Designing a nanobody against ribonuclease VapC9

Target, archaeal ribonuclease VapC9: MKKILLDANFLLLPFESKLDLFGEIERIVGEPHSFFTTKSVKLELERFADLKNKKAVAAGCALSYLLPKIALIEDAGYADDSLFALAKKEKFIVCTNDAGLRSRLRAEKIPTIIMRNHKLALL

Starting nanobody, numbered sequentially along the chain: QVQLQESGGGLVQAGGSLRLSCTVSGRSLSDSTVGWFRQAAGKGREFVAAMVPRYDYTYHTDSVKGRFTISKDSAKNTMYLQMNSLKPEDTAVYYCAHGDEFDFGTDNEEYLNWGQGTQVTVSS

A model of the two together, with the target as the first chain:
Amino acid sequence: MKKILLDANFLLLPFESKLDLFGEIERIVGEPHSFFTTKSVKLELERFADLKNKKAVAAGCALSYLLPKIALIEDAGYADDSLFALAKKEKFIVCTNDAGLRSRLRAEKIPTIIMRNHKLALL
Amino acid sequence: QVQLQESGGGLVQAGGSLRLSCTVSGRSLSDSTVGWFRQAAGKGREFVAAMVPRYDYTYHTDSVKGRFTISKDSAKNTMYLQMNSLKPEDTAVYYCAHGDEFDFGTDNEEYLNWGQGTQVTVSS
């Protein structure tokens, strides 16, 4: 069972484009898997939802539609640090486009899913 | 061609309720963002509430939170605004507005098509 860990920006993708996030991840992973995110990512989305812009609406959609469909891991601190710490401790595939988090994950040889040219890719 | 038809406006006493309807033709609600704006006499058009029906997500301006509820009837391709605890300051022409599913927001410019408006008058 593969464990897929999603950052905040990945949870926004379905509402900023016509990306079938879960379907595309299923296609590139190709084996049984489960979706996860963290309490700190949820809090980040809640902060986005308090803004007065299109990102706020996208975050609201993610909170109401996507979050109920994925497992929530309790954590503390900043989202990127917590995602990295979890991925070091357990075998997660991390979904992120953040350059800093990607660099940290690569250094630890943790598999990563990115968005490139409107498609998802497993690194 | 997308067309919007509002109904349900009228005169009501302060504290009362009204239900506005917006029927969309030419496009499915599931492919849309639909919202309500209002314009009081001598004022600019301001955002009230909107819905992204595909994700069953609604959002409101602060002044109507807890009093106004947005809902849909997909079979009738219609969106509703239930307005409770109405106040004289809610008096305005209410406009239904439509955009595609990624044209959501709170600004007039986010919406492509507009109804002709329905008058809501709340007396003291």
């Amino acid at each position: 069972m593969k464990k897929i860990l999603l950052d905040a920006n990945f949870l926004l993708l379905p509402f900023e484009s016509k990306l079938d996030l879960f379907g595309e991840i299923e296609r590139i992973v190709g084996e049984p898997h489960s979706f996860f995110t963290t309490k700190s990512v949820k809090l980040e989305l809640e902060r986005f939802a308090d803004l007065k812009n299109k990102k706020a609406v996208a975050a609201g959609c993610a909170l109401s539609y996507l979050l109920p469909k994925i497992a929530l891991i309790e954590d503390a601190g900043y989202a990127d640090d917590s995602l990295f710490a979890l991925a070091k401790k357990e075998k997660f595939i991390v979904c992120t486009n953040d350059a800093g988090l990607r660099s940290r994950l690569r250094a630890e040889k943790i598999p990563t899913i990115i968005m490139r040219n409107h498609k998802l890719a497993l690194l | 061609q997308v067309q919007l038809q509002e109904s349900g406006g009228g005169l009501v006493q302060a504290g009362g309720s009204l239900r506005l309807s917006c029927t969309v033709s030419g496009r499915s609600l599931s492919d849309s963002t639909v919202g309500w704006f209002r314009q009081a006499a001598g004022k600019g058009r301001e955002f009230v509430a909107a819905m992204v029906p595909r994700y069953d997500y609604t959002y409101h301006t602060d002044s109507v939170k807890g009093r106004f509820t947005i809902s849909k009837d997909s079979a009738k391709n219609t969106m509703y605004l239930q307005m409770n605890s109405l106040k004289p300051e809610d008096t305005a022409v209410y406009y239904c507005a439509h955009g595609d599913e990624f044209d959501f927001g709170t600004d007039n410019e986010e919406y492509l098509n507009w109804g002709q408006g329905t008058q809501v008058t709340v007396s003291s």

All structures and effects on binding are computed predictions, presumably reasonable but never measured.

1. Q: What do V52K and Y57M do in the binder's CDR2? A: They are predicted to impair binding greatly. Binder V52 lay against target C61, and Y57 covered target V57, G60 and C61. The mutant has no reliable pose. This largely nonpolar helical surface may suit neither a charged lysine nor the loss of a flat ring.

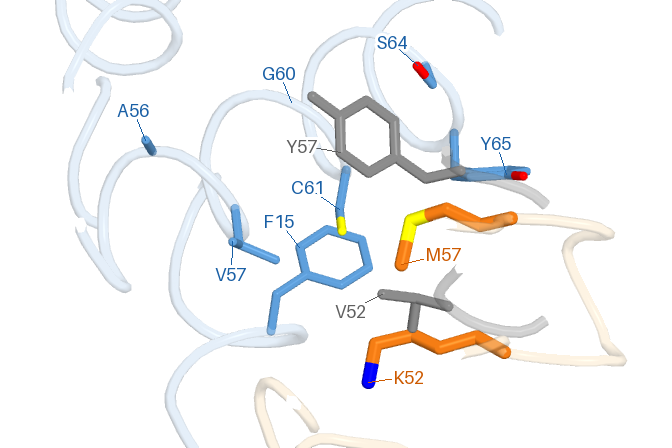
Y57M and V52K near target V57, G60 and C61, with old side chains gray, new ones orange and target residues blue. Dashes in these pictures mark polar contacts in a single prediction; the description keeps to bonds found in a majority of the models.

2. Q: How does Y57S in CDR2 fare with F102Y and D103N in CDR3? A: The predicted effect is strongly negative, and the binder's placement becomes uncertain. Serine is probably too small to replace Y57 on the helix. Binder F102, which lay along target F15 to K18, or D103, which grazed target K54, could also be involved.

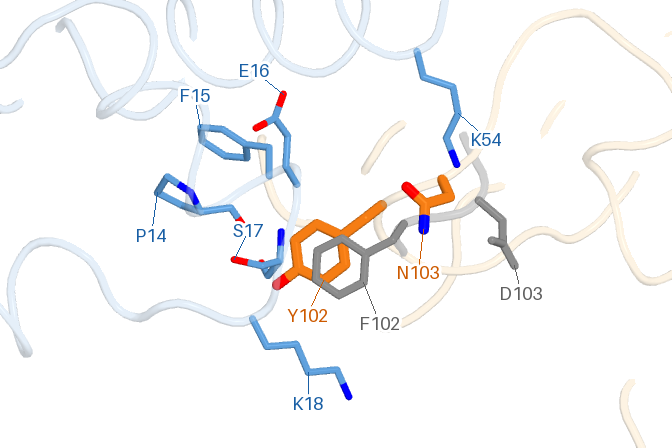
F102Y and D103N, overlaid on the earlier pose, near target F15, K18 and K54.

3. Q: What follows from Y55W in CDR2 plus F102L and E110D in CDR3? A: Binding is predicted to improve, and this mutant becomes the parent sequence. Binder W55 meets target F15, C61 and Y65 as tyrosine did, perhaps covering them better with its larger ring. L102 keeps target F15, S17 and K18 but loses E16 and a backbone hydrogen bond with target K54. The shorter D110 gives up a salt bridge to that lysine, while binder E101 gains contact with target K18. No single substitution can take the credit.

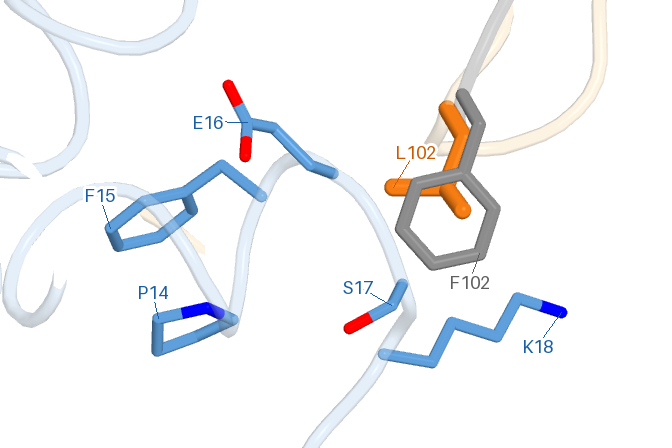
F102L beside target F15, S17 and K18.

4. Q: What about R54Q in CDR2 with E101K in CDR3? A: This pair is predicted to impair binding. Binder position 54 only brushes target Y65 either way. E101 rested against target K18, whereas K101 finds no lasting partner, possibly because the two lysines repel.

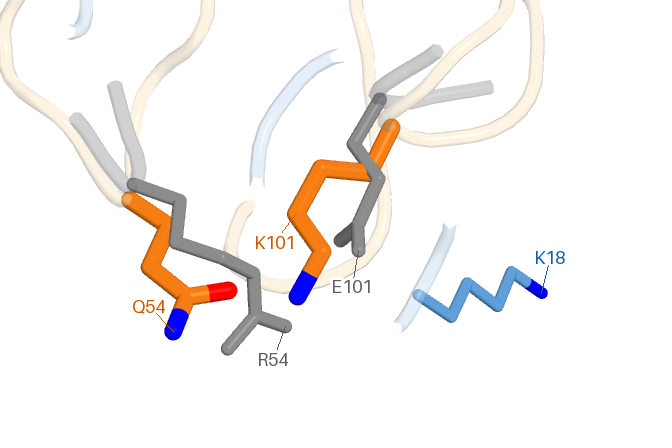
R54Q and E101K with target K18.

5. Q: How do L29S in CDR1 and W55Y in CDR2 compare with the parent sequence? A: Their predicted effect is very negative, leaving no dependable pose. Binder position 55 offers a smaller ring to target F15, C61 and Y65. L29 had no regular target contact, but may help support its own loop.

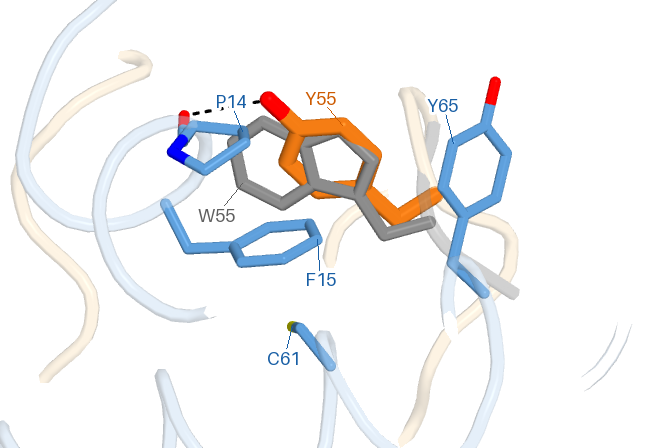
W55Y near target F15, C61 and Y65.

6. Q: What happens with W55S, G105I and D110Y? A: They are predicted to impair binding severely, and no convincing complex emerges. Serine removes the binder's ring from the patch around target F15. In CDR3, G105 and D110 only skimmed target V57 and K54 respectively, and bulkier residues there might crowd the loop.

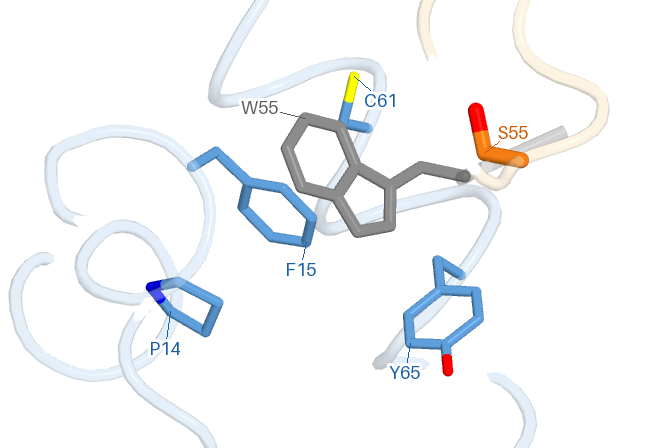
W55S, overlaid on the parent's pose, near target F15, C61 and Y65.

7. Q: What is the effect of R54L, Y57V and F104Y? A: The prediction is strongly negative, with no settled pose. Binder R54 was peripheral, but Y57 lay on the target helix, and CDR3's F104 met target F15, K54, V57 and A58. Valine may cover too little of the helix, though the three effects cannot be separated.

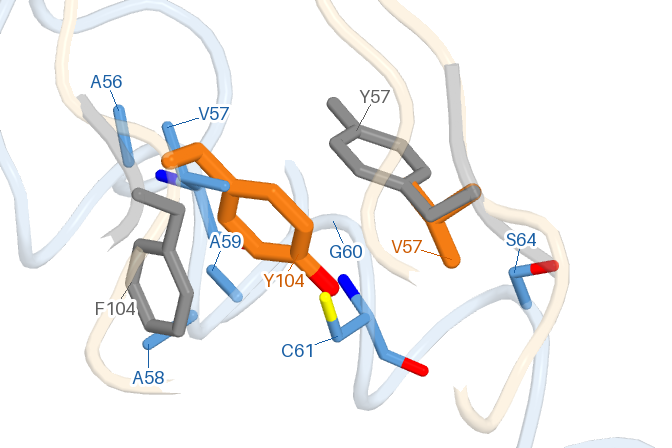
F104Y and Y57V, overlaid on the parent's pose, near target V57, A58 and C61.

8. Q: How does the binder respond to V52Y and E101Y? A: These substitutions are predicted to impair binding sharply. Binder V52 touched target C61 and E101 touched target K18, but the mutant cannot be placed reliably. Tyrosine may be too bulky where the compact valine sat.

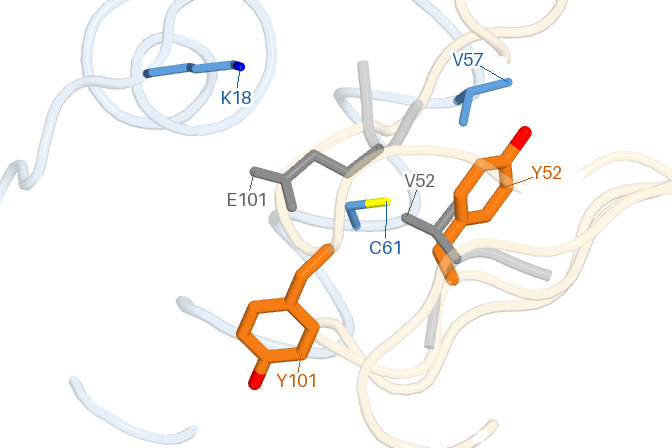
V52Y and E101Y near target K18, V57 and C61.

9. Q: What do E101A and F104Y do together in CDR3? A: The predicted effect is positive, so both enter the parent sequence. Binder Y104 still lies against target F15, K54 and V57, though not A58. It adds a hydrogen bond to the backbone of target F15, plausibly through its hydroxyl, and a backbone hydrogen bond with target K54. These may outweigh binder A101 leaving target K18 and L102 leaving target F15. The result suggests that F104Y alone did not cause mutant 7's decline.

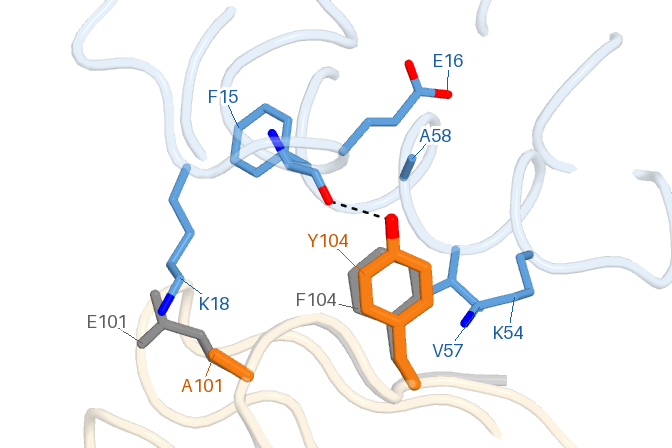
F104Y and E101A near target F15, K18, K54 and V57.

10. Q: What does R54P do by itself? A: It is predicted to impair binding greatly, and the pose becomes unreliable. Binder R54 sat near the like charge of target K18, so removing it might seem helpful. However, proline restricts the backbone and may distort CDR2 right beside W55.

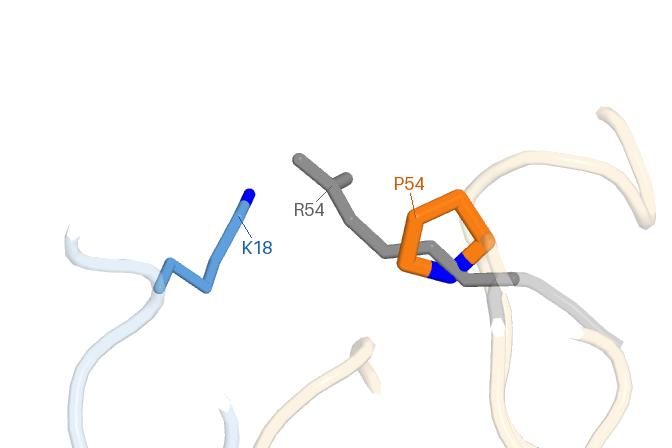
R54P with target K18.

11. Q: What about S28T in CDR1? A: The predicted effect is neutral, and the parent sequence stays. Neither serine nor the similar threonine makes a lasting contact with the target.

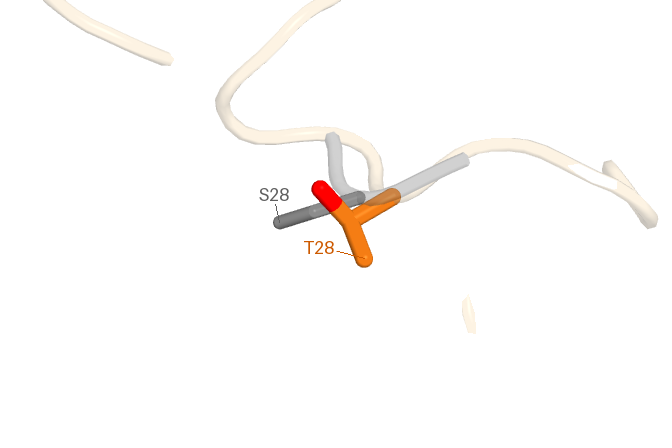
S28T, with no target residue close enough to draw.

12. Q: How does P53V in CDR2 fare? A: It is predicted to improve binding and joins the parent sequence. Neither residue at binder position 53 touches the target consistently. Elsewhere, CDR1's D31 gains a salt bridge to target K18, and binder V52 regains contact with target C61. The benefit seems indirect, perhaps because releasing proline's constraint lets the loops settle differently.

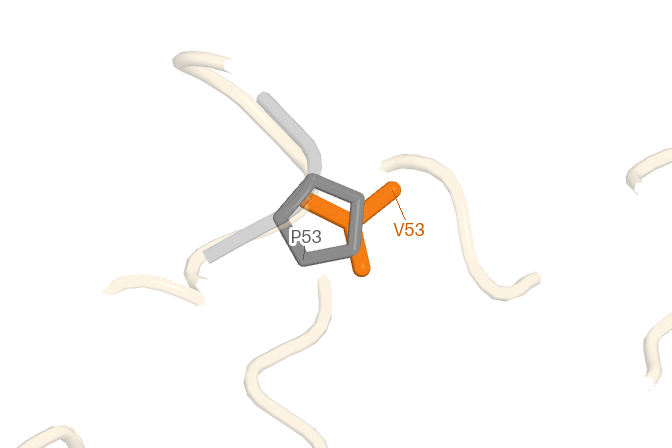
P53V, with no target residue near enough to show.

13. Q: What results from W55Y with Y104F? A: A large negative effect is predicted. Binder Y55 keeps target F15, C61 and Y65 but misses P14, which W55 had come to reach. F104 stays against target K54 and V57 and adds A58, but loses both hydrogen bonds. Binder L102 regains target F15, while the D31 salt bridge disappears. Less ring surface and fewer polar links may both matter.

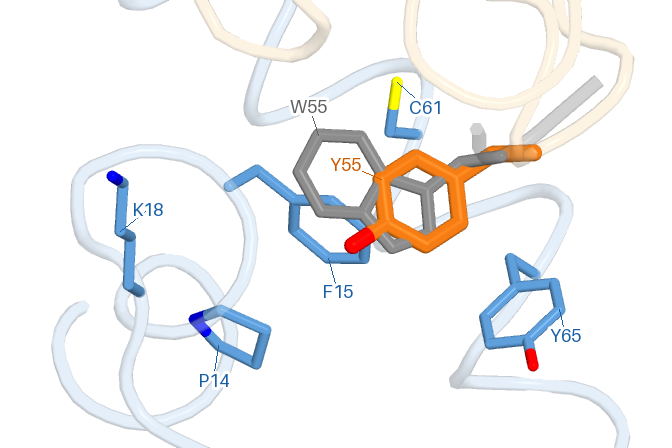
W55Y near target P14, F15, C61 and Y65.

14. Q: What do Y59V in CDR2 and A101R and Y104F in CDR3 do? A: They are predicted to impair binding markedly, leaving no trustworthy pose. The binder loses the Y59 ring that met target V57, as well as the Y104 hydroxyl. Arginine also puts positive charge where A101 grazed target K18, which may cause repulsion.

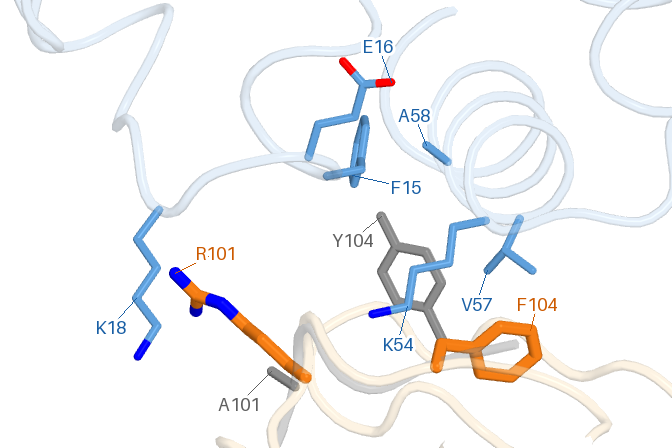
Y104F and A101R near target F15, K18, K54 and V57.

15. Q: How do L102F and Y104F perform together? A: The predicted effect is strongly negative. Both binder phenylalanines touch target F15 and keep their backbone hydrogen bonds with target K54. However, position 102 loses target E16 and S17, and position 104 loses its bond to the target F15 backbone. The D31 salt bridge and W55's contact with target P14 also go. Extra nonpolar contact apparently does not compensate.

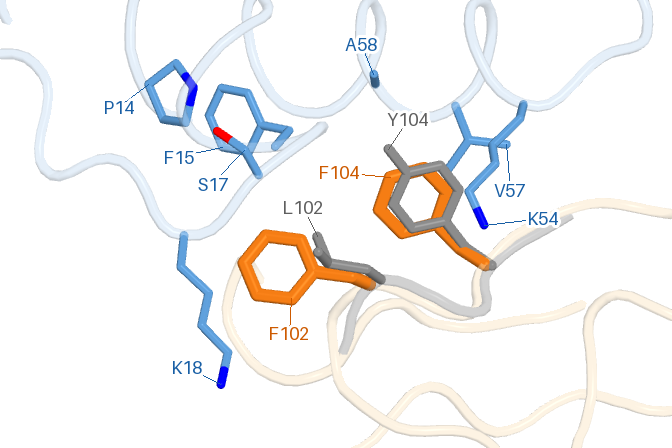
L102F and Y104F near target F15, S17, K18 and K54.

16. Q: What happens with D31M, Y57K and Y59F? A: Binding is predicted to be greatly impaired, with no clear pose. Methionine cannot replace binder D31's salt bridge to target K18, and lysine brings charge to the nonpolar helix face under Y57. Y59F, beside target V57, is chemically milder, but its share is unknown.

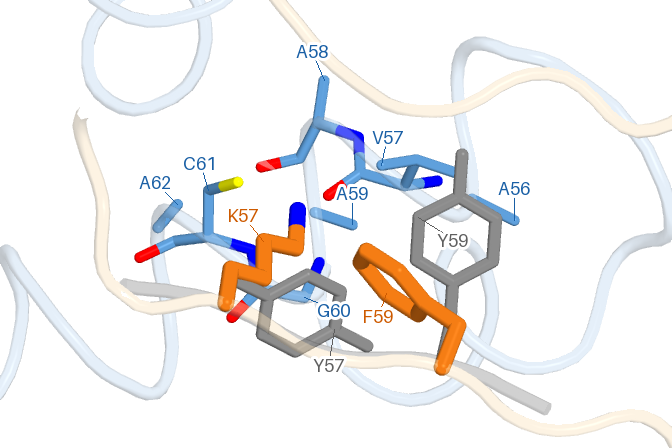
Y57K and Y59F, overlaid on the parent's pose, near target V57, G60 and C61.

17. Q: What is the outcome of D31N with Y104K? A: The predicted effect is heavily negative. The binder's neutral N31 loses target K18. K104 still bonds to the target F15 backbone and touches target V57 and A58, but it loses target K54, and binder L102's hydrogen bond there goes too. That bond to F15 is evidently not enough, and the acid at 31 or the ring at 104 may also be needed.

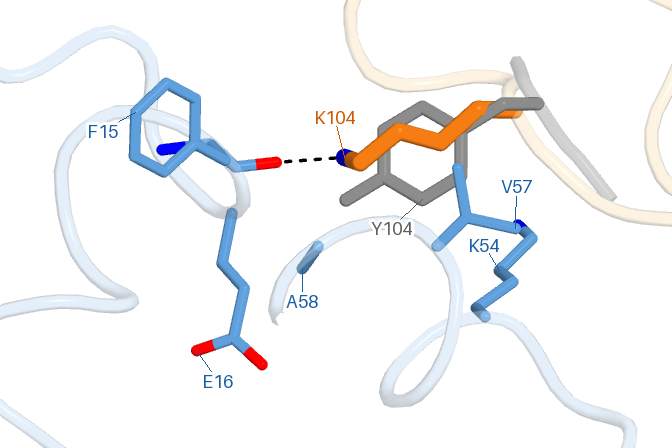
Y104K near target F15, K54, V57 and A58.

18. Q: What does W55I do alone? A: It is predicted to impair binding. Isoleucine keeps target C61 and Y65 but misses P14 and F15, and binder D31 loses its salt bridge. Binder Y57 gains target S64 and Y104 gains packing against target F15, apparently without making up the difference. Position 55 seems to need breadth as well as hydrophobicity.

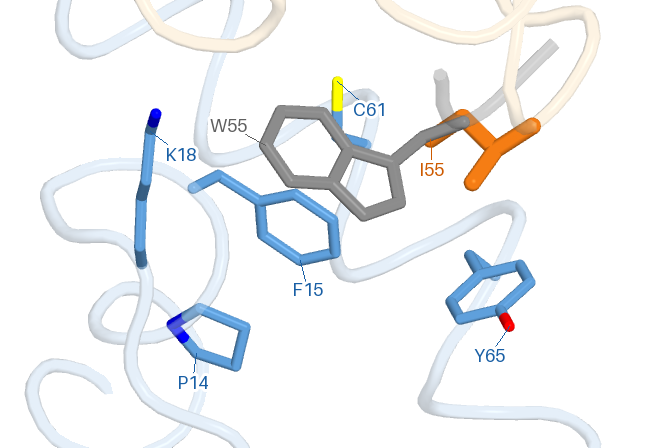
W55I near target P14, F15, C61 and Y65.

The best design is mutant 12, carrying P53V, Y55W, E101A, F102L, F104Y and E110D. It has a confidently modelled interface and is predicted to bind far better than the starting nanobody.

Final sequence: QVQLQESGGGLVQAGGSLRLSCTVSGRSLSDSTVGWFRQAAGKGREFVAAMVVRWDYTYHTDSVKGRFTISKDSAKNTMYLQMNSLKPEDTAVYYCAHGDALDYGTDNEDYLNWGQGTQVTVSS

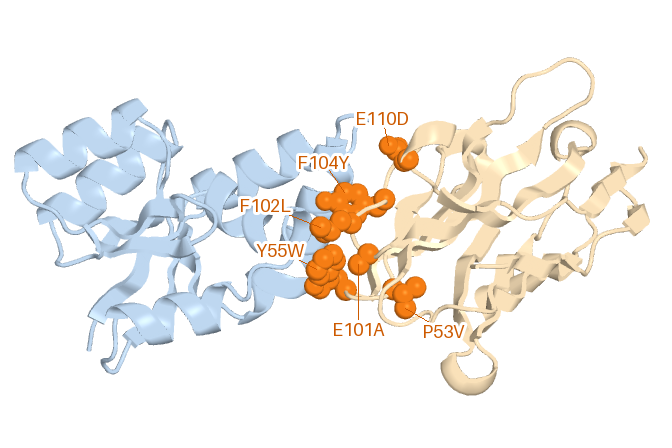
The final complex, with the target pale blue, the binder pale orange and side chains that differ from the start as orange spheres.

Against this target, the predictions favor broad rings on its nonpolar helical surfaces. Binder W55 spans target P14, F15, C61 and Y65, while Y57 covers target V57, G60 and C61. Binder Y59 and the compact V52 add contacts with target V57 and C61 respectively. In CDR3, the predictions favor leucine at 102 along target E16 to K18, and tyrosine at 104, which both packs against the helix and bonds to the target F15 backbone. Acidic binder residues meet the target's lysines, with D31 pairing with target K18 and framework D62 with target K52, although D62 was never varied. Valine is preferred to proline at binder position 53, probably for loop shape.

The predictions disfavor a smaller side chain at binder position 55 and proline at 54. They also argue against replacing the tyrosines at 57 or 104, lysine or tyrosine at 52, positive charge at 101 and loss of the acid at 31. These last cautions are less certain, because each comes from mutants with several substitutions.